The target is a YdhG-like domain-containing protein from Gemmatimonadota.

Target sequence: MIPKVRSYFTSTPPKARAALKQIRAAIRSVAPRAEEAFSYQIPAFKLNGRMLVWYAAFKAHCSLYPMTGAIRRKLARDLKGFEMSKGTVRLPLAKPIPVGLVKKLVKARMAETDR

Starting nanobody, numbered sequentially along the chain: EVQLLESGGGEVQPGGSLRLSCAASGFTLSTYAMSWYRQAPGKQREWVSVIVAEGILLYAESVKGRFTISRDNAKNTLYLQMSSLRAEDTAVYYCAKSKDPDSIPPFGDVDYWGQGTLVTVKP

The predicted pose of the binder on its target:
């Protein structure tokens, strides 16, 4: 964990920090060669010199970025029941983090950025 | 109709300060992510800073520690306090409204742009 990501996690309240740890672990399990990064003042991962995903904590949810149109279409069934804004999906802290969805999102990003 | 009206640009010496304002109408500013962008001559428009609806502030690395984004919800106005200005900060500065409350500029679309206000840092 690079220093800037460690500082971000440490400054986050315990419940959101636990969720960030789960999201980070899910990303690393699918993309073990991805390099940890810190961009736009939030944690991220790069793969093969390209940005793969970003993730951030808010008061009541965590967000993953990006949610491209292609990803939205590919994962439409998996995204049912989740609130989204353009470019992100919201993962409520009141519910367990959907690790399976996080992994599917990362896999879709890997296919998108491999071009 | 949504409008974004920037003001506060001008000429300043290196190391000087300026405060930019963006008066918003046609929507409640505090329910969206609001951003500042800038475009220097001959360059592409680049993100400077964002305030998301719940109040988290983010900055581009090039301006972190020198610029402060803020808002006044009662006046429906976005601000950018710029200090320690450098020649490379010379640009037209744009206020931008996102479509979403938690959009971060590389991932979300700008819904509306202001017309811009010119900041010139003299050599």
């Amino acid at each position: 964990m690079i220093p800037k990501v460690r500082s971000y996690f440490t400054s986050t309240p315990p419940k959101a920090r636990a969720a960030l740890k789960q999201i980070r672990a899910a990303i690393r399990s699918v993309a073990p060669r991805a390099e940890e990064a810190f961009s736009y003042q939030i944690p991220a991962f790069k793969l093969n010199g390209r940005m793969l995903v970003w993730y951030a904590a808010f008061k009541a949810h965590c967000s993953l970025y990006p949610m491209t149109g292609a990803i939205r279409r590919k994962l439409a069934r998996d995204l049912k029941g989740f609130e989204m804004s353009k470019g992100t999906v919201r993962l409520p802290l009141a519910k367990p983090i959907p690790v399976g969805l996080v992994k599917k999102l990362v896999k879709a990003r890997m296919a998108e950025t491999d071009r | 109709e949504v409008q974004l009206l920037e003001s506060g640009g001008g000429e300043v010496q290196p190391g000087g300060s300026l405060r930019l304002s963006c008066a918003a109408s046609g929507f409640t500013l505090s329910t969206y992510a609001m951003s500042w962008y800038r475009q220097a001559p001959g360059k592409q428009r680049e993100w400077v800073s964002v305030i998301v609806a719940e109040g988290i502030l983010l900055y581009a690395e090039s301006v972190k520690g020198r610029f402060t984004i803020s808002r006044d919800n009662a006046k429906n106005t976005l601000y950018l306090q710029m200090s320690s200005l450098r020649a490379e900060d010379t640009a037209v500065y744009y206020c931008a409204k996102s479509k979403d409350p938690d959009s971060i500029p590389p991932f979300g679309d700008v819904d509306y742009w202001g017309q811009g206000t010119l900041v010139t840092v003299k050599p």

All structures and binding effects described here are computed predictions rather than measurements.

## Positions 54 and 109

Does mutating the binder's glutamate 54 to aspartate and aspartate 109 to glutamate leave binding better or worse? Worse, by prediction. In the starting binder, Glu54 in CDR2 lies against the target's Phe58 and Lys59 and hydrogen-bonds to the Lys59 backbone, while Asp109 in CDR3 forms a salt bridge with target Lys86. Both mutations preserve charge, so side-chain length may matter, but the variant cannot be placed reliably on the target. The starting design remains the parent sequence, the best so far, from which the next variant is made.

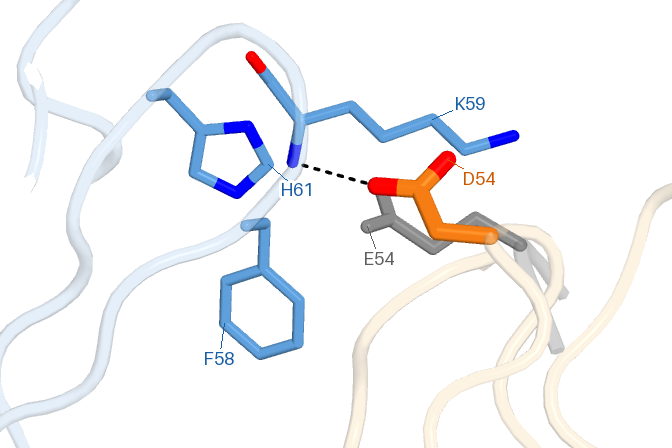
Glutamate 54 to aspartate, with the old side chain gray, the new one orange, and target Phe58, Lys59 and His61 blue. Here and below, any dashes link polar atoms that lie close in one sampled model; a bond that most other predictions lack is treated as absent in the text.

## Positions 54, 56 and 103

How do glutamate 54 to aspartate, isoleucine 56 to aspartate and serine 103 to phenylalanine look for binding? Poor; predicted binding deteriorates. In the parent sequence, Glu54 and Ile56 both touch target Phe58, while Ser103 has no lasting contact. Putting a carboxylate beside that aromatic ring could be costly, though without a dependable model of the complex no single mutation can be blamed.

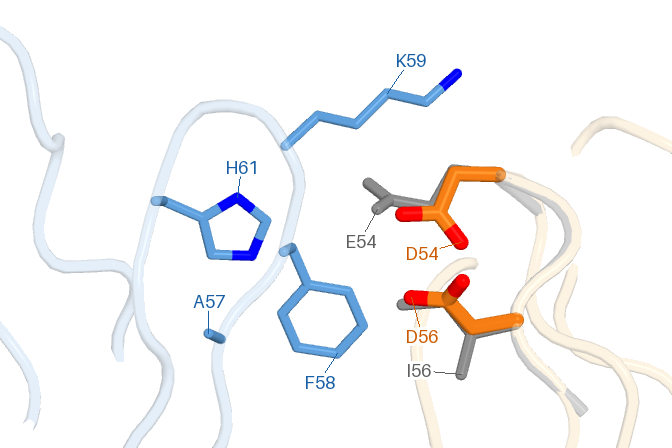
Glutamate 54 and isoleucine 56 each to aspartate, overlaid on the parent sequence's pose near target Ala57, Phe58 and Lys59.

## Position 105

Is the proline 105 to glycine variant a weaker or stronger partner for the target? Stronger, the prediction suggests, and it becomes the parent sequence. This CDR3 position makes no steady target contact with either residue, so contacts do not explain the gain. Glycine allows backbone angles that proline forbids, which may help neighboring residues settle.

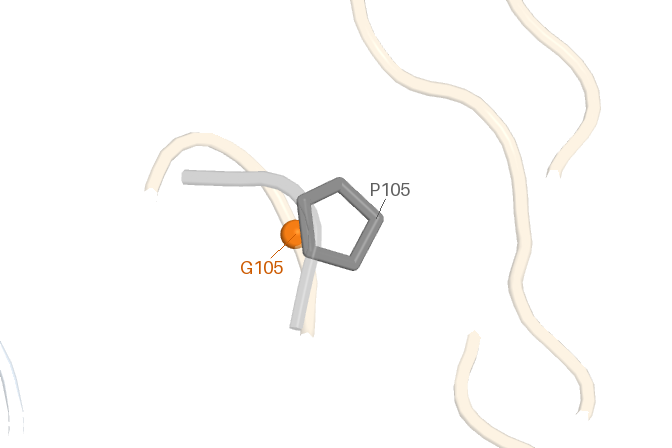
Proline 105 to glycine, with no target residue near enough to draw.

## Position 103

In which direction does serine 103 to tryptophan push binding? Downward, as modelled, so serine stays. The binder's Ser103 only grazes target Ser85, and the tryptophan only grazes target Tyr65. The large ring finds little to lie against and may instead disturb the shape of CDR3.

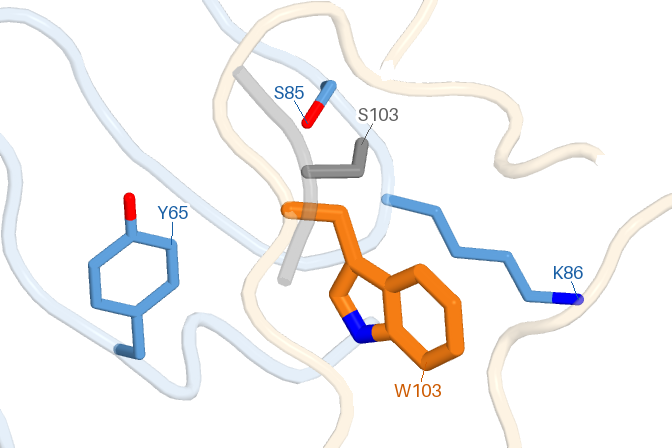
Serine 103 to tryptophan near target Tyr65, Ser85 and Lys86.

## Positions 107 and 109

With phenylalanine 107 to leucine and aspartate 109 to glutamate, does the nanobody bind better or worse than the parent sequence? Better, by prediction, and both mutations are kept. Leu107 meets the same target aromatics as Phe107: Tyr40, Trp54 and Tyr65. Glu109 only brushes target Lys86, where Asp109 sits snugly, and binder Lys64 loses touch with target Gln41. These contacts show no obvious gain, although a smaller hydrophobic residue may fit the aromatic patch more comfortably.

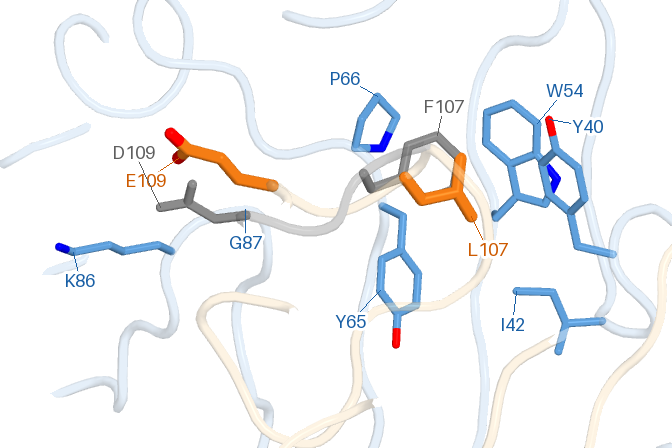
Phenylalanine 107 to leucine and aspartate 109 to glutamate, with target Tyr40, Trp54, Tyr65 and Lys86.

## Position 52

How does valine 52 to phenylalanine look for binding? Very poor; computed binding deteriorates sharply, and valine stays. Val52 in CDR2 rests on target Phe58. A second aromatic ring might stack there in principle, but the variant yields no trustworthy bound arrangement, perhaps because the space suits only a small side chain.

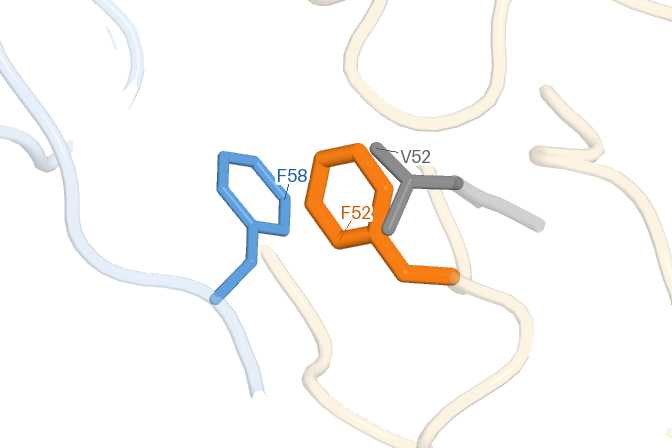
Valine 52 to phenylalanine beside target Phe58.

## Position 33

Does alanine 33 to serine make a weaker or stronger partner? Stronger, it appears from the prediction, and Ser33 joins the parent sequence. Neither residue at this CDR1 position holds a target contact. Elsewhere, binder Asp100 gains a hydrogen bond to target Ser85, and binder Ile104 leaves target Tyr65. Any benefit is probably indirect, through the way the loops sit.

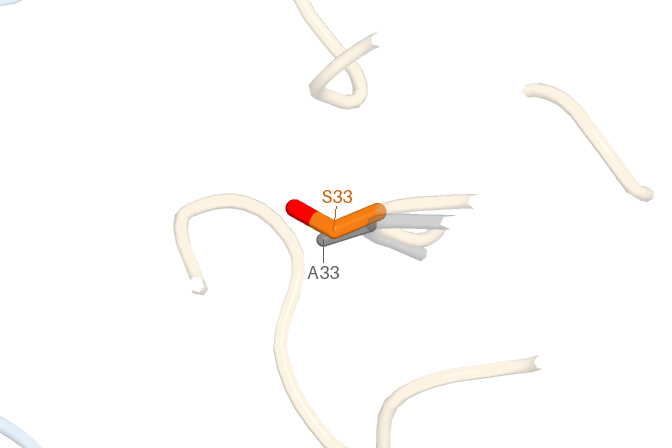
Alanine 33 to serine, with no target residue within drawing range.

## Position 52 with Ser33 present

Which way does valine 52 to phenylalanine push binding in this new parent sequence? Steeply downward again in the prediction, and it is dropped. This time Phe52 is modelled against target Phe58, binder Glu61 gains a salt bridge to target Lys4, and binder Ile104 reaches target Tyr40 and Tyr65. The added contacts do not explain the loss; they may reflect a binder shifted to accommodate the ring.

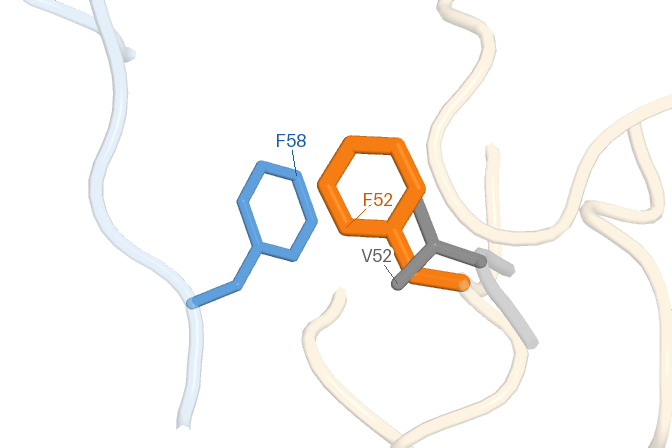
Valine 52 to phenylalanine, shown with target Phe58.

## Position 104

Does isoleucine 104 to leucine leave binding better or worse? Far worse, as computed, so isoleucine stays. Ile104 in CDR3 contacts target Ile42; leucine keeps that contact and adds target Phe58 and Tyr65, while binder Pro101 comes away from target Arg90. The two side chains are equal in size but branch at different carbons, which suggests that shape matters here.

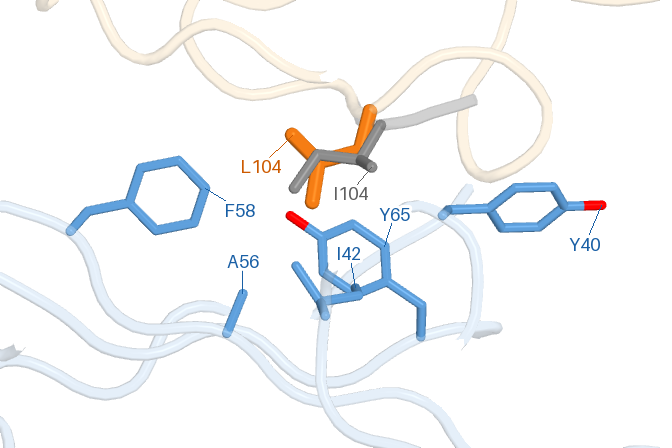
Isoleucine 104 to leucine among target Tyr40, Ile42, Phe58 and Tyr65.

## Positions 52, 56 and 103

How do valine 52 to threonine, isoleucine 56 to lysine and serine 103 to glycine look together? Promising: predicted binding improves, and all three are carried forward. Thr52, close to valine in size, stays against target Phe58. Lys56 also keeps its contact with that ring and adds a hydrogen bond to the backbone of target Ala57, as suits a long hydrocarbon stem ending in an amine. Position 103 still has no steady contact. Binder Lys64 gains a hydrogen bond to target Gln41, while binder Pro101 loses contact with target Arg90. The credit cannot be divided among the mutations.

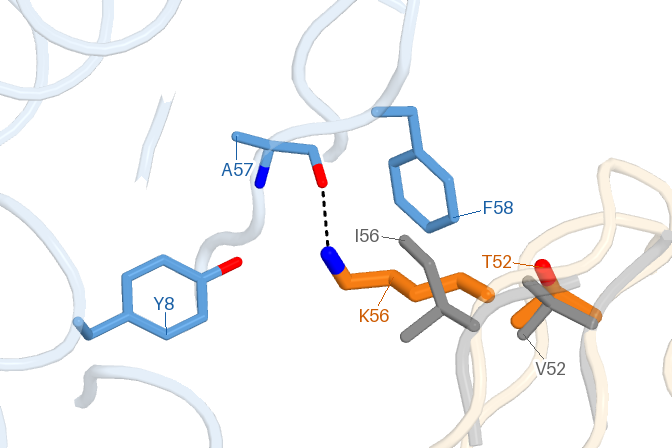
Isoleucine 56 to lysine and valine 52 to threonine, with target Tyr8, Ala57 and Phe58.

## Positions 54 and 107

Is a variant with glutamate 54 to arginine and leucine 107 to isoleucine a weaker or stronger partner? Much weaker, by prediction, and it is set aside. No reliable complex emerges. Arginine would put positive charge where Glu54 meets target Lys59, and isoleucine would present a different shape to target Tyr40, Trp54 and Tyr65. Either could contribute.

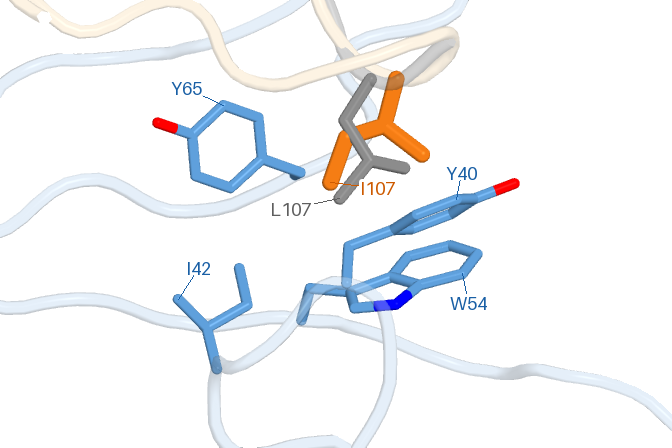
Leucine 107 to isoleucine near target Tyr40, Ile42, Trp54 and Tyr65.

## Position 107

In which direction does returning leucine 107 to phenylalanine move binding? Sharply downward in the model, so leucine stays. Both residues contact target Tyr40, Trp54 and Tyr65, but the variant loses the hydrogen bond from binder Lys64 to target Gln41. This single mutation isolates a preference for leucine, possibly because the larger, rigid ring nudges the rest of the binder out of position.

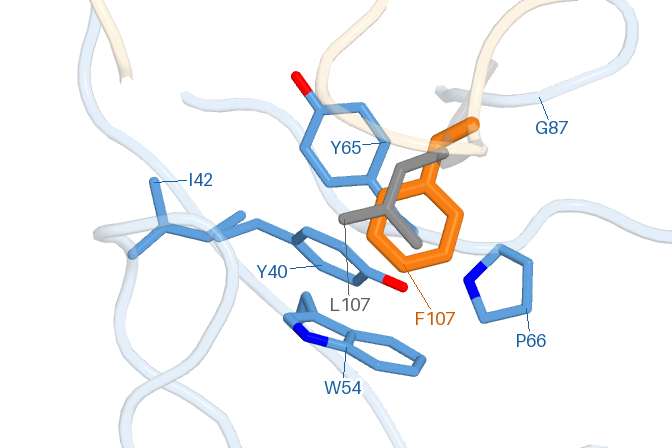
Leucine 107 to phenylalanine among target Tyr40, Trp54, Tyr65 and Pro66.

## Position 102

Is binding better or worse after mutating aspartate 102 to leucine? It is predicted to be far worse, and aspartate is retained. Asp102 in CDR3 lies against target Phe58, hydrogen-bonds to target His61 and Ser63, forms a salt bridge with target Arg90, and bonds through its own backbone to target Tyr65. Leucine cannot supply the carboxylate's polar interactions, a likely reason that the variant finds no convincing position on the target.

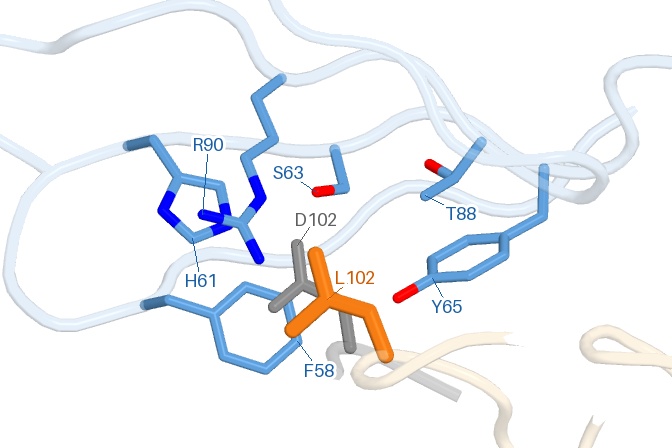
Aspartate 102 to leucine, with target Phe58, His61, Ser63, Tyr65 and Arg90.

## Positions 54, 107 and 108

What is the outlook for glutamate 54 to arginine, leucine 107 to glutamine and glycine 108 to alanine? Very poor; expected binding falls a long way, and none is kept. The bound arrangement is too uncertain to read. Arginine may repel target Lys59, glutamine brings a polar amide to the aromatic patch that Leu107 covers, and alanine adds bulk where Gly108 skims target Gly87.

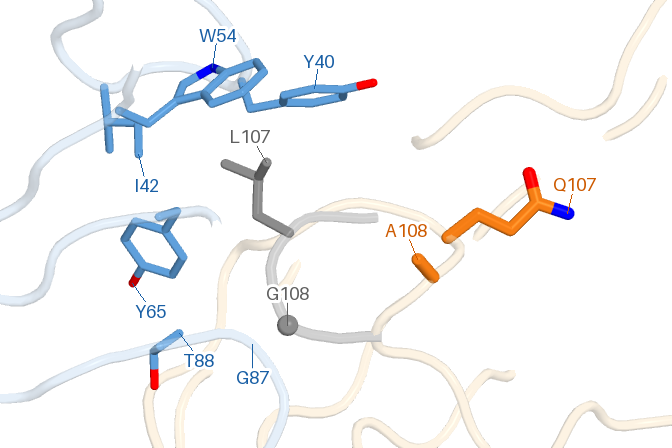
Leucine 107 to glutamine and glycine 108 to alanine, overlaid on the parent sequence's pose near target Tyr40, Trp54, Tyr65 and Gly87.

## Positions 54, 107 and 108 again

Do glutamate 54 to aspartate, leucine 107 to isoleucine and glycine 108 to tyrosine make a weaker or stronger partner? Far weaker, as computed, so the parent sequence stands. Asp54 and Ile107 keep the contacts of the residues they replace. Tyr108 presses against target Gly87 and hydrogen-bonds to its backbone, and binder Asp102 additionally touches target Thr88. These contacts leave the decline unexplained.

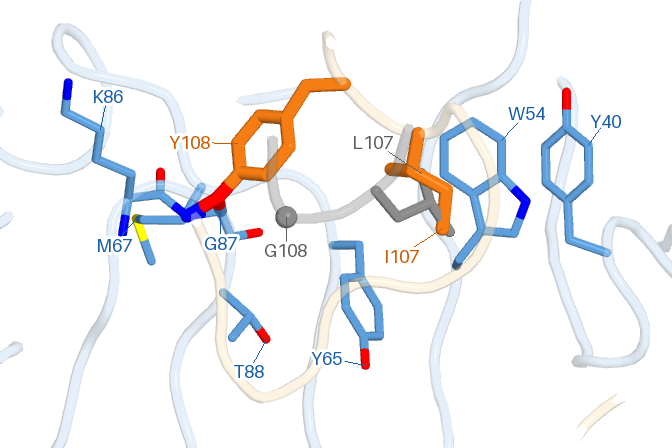
Leucine 107 to isoleucine and glycine 108 to tyrosine, with target Tyr40, Trp54, Tyr65, Gly87 and Thr88.

## Threonine at position 52

Which way does threonine 52 to methionine push binding? Far downward, by prediction, and threonine stays. Methionine still meets target Phe58, and binder Ile104 gains contact with target Tyr40, as it does in one of the Phe52 variants. Methionine is flexible and phenylalanine rigid, so their shared bulk is the likelier problem.

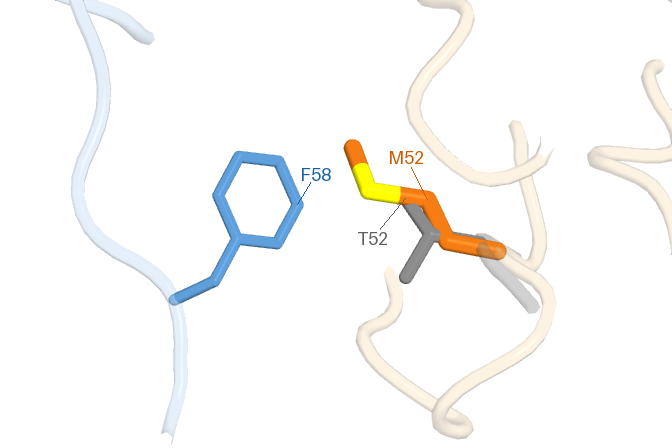
Threonine 52 to methionine beside target Phe58.

## Positions 54 and 56

Do glutamate 54 to aspartate and lysine 56 to tryptophan leave binding better or worse? Much worse in the model, and neither is adopted. The shorter Asp54 hardly reaches target Phe58 and Lys59 and loses the hydrogen bond to the Lys59 backbone. Trp56 lies on target Phe58 but lacks lysine's bond to target Ala57, and binder Lys64 loses its bond to target Gln41. Together, these missing hydrogen bonds may account for the drop.

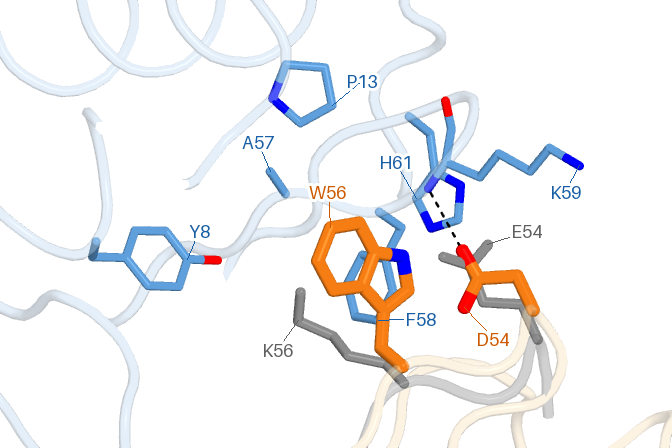
Glutamate 54 to aspartate and lysine 56 to tryptophan near target Tyr8, Ala57, Phe58 and Lys59.

## Positions 58 and 102

How do leucine 58 to glycine and aspartate 102 to isoleucine look for binding? Very poor; predicted binding deteriorates greatly, and both are discarded. The variant has no well-defined placement. Glycine removes the CDR2 side chain that rests on target Gln41, and isoleucine cannot replace Asp102's polar bonds to target His61, Ser63 and Arg90. The Leu102 variant suggests that losing the aspartate could be enough.

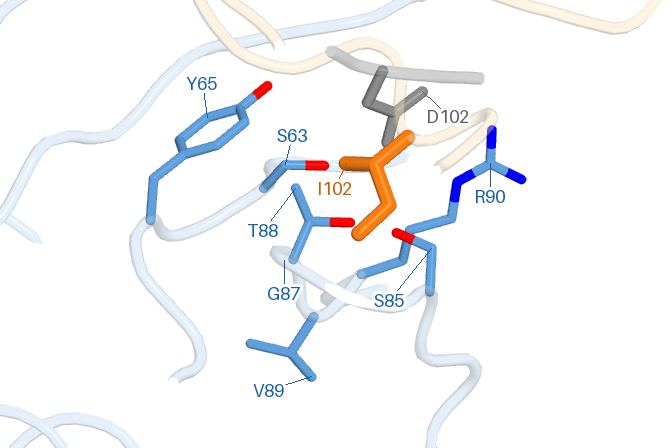
Aspartate 102 to isoleucine, overlaid on the parent sequence's pose near target Ser63, Tyr65 and Arg90.

## The best design

Which design comes out ahead? It is the one that combines Ser33, Thr52, Lys56, Gly103, Gly105, Leu107 and Glu109. It is predicted to bind far better than the starting nanobody, with moderate confidence in the modelled interface.

Final sequence: EVQLLESGGGEVQPGGSLRLSCAASGFTLSTYSMSWYRQAPGKQREWVSVITAEGKLLYAESVKGRFTISRDNAKNTLYLQMSSLRAEDTAVYYCAKSKDPDGIGPLGEVDYWGQGTLVTVKP

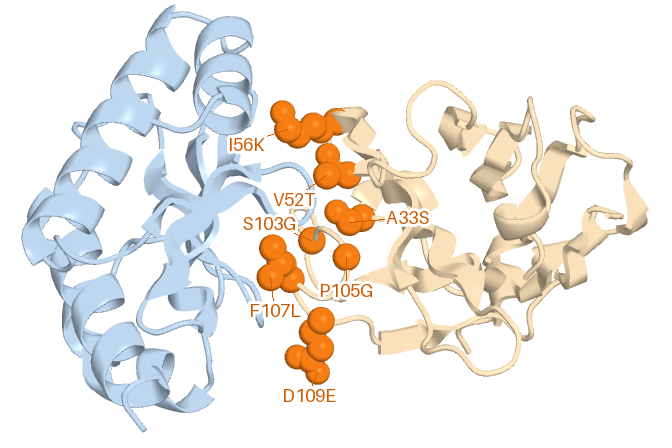
The whole final complex, with the target pale blue, the binder pale orange and side chains that differ from the start as orange spheres.

## What the target wants

What should a binder offer this surface? In CDR3, the predictions favor aspartate at 102 for the target's His61, Ser63 and Arg90, isoleucine at 104 against target Ile42, and leucine at 107 on target Tyr40, Trp54 and Tyr65. Around target Phe58, they favor a small residue such as threonine or valine at binder position 52, with glutamate at 54 and lysine at 56 reaching the target backbone, although those two positions are only ever mutated alongside others. Glycine at 105 and serine at 33 are also favored, despite making no steady contact.

The predictions argue against bulk at 52, hydrophobic replacements at 102, tryptophan at 103, leucine at 104 and phenylalanine at 107, and every variant that shortens Glu54 or reverses its charge fares worse. Extra contacts alone are a poor guide: the favored binder pairs compact hydrophobic side chains with polar groups that reach their partners.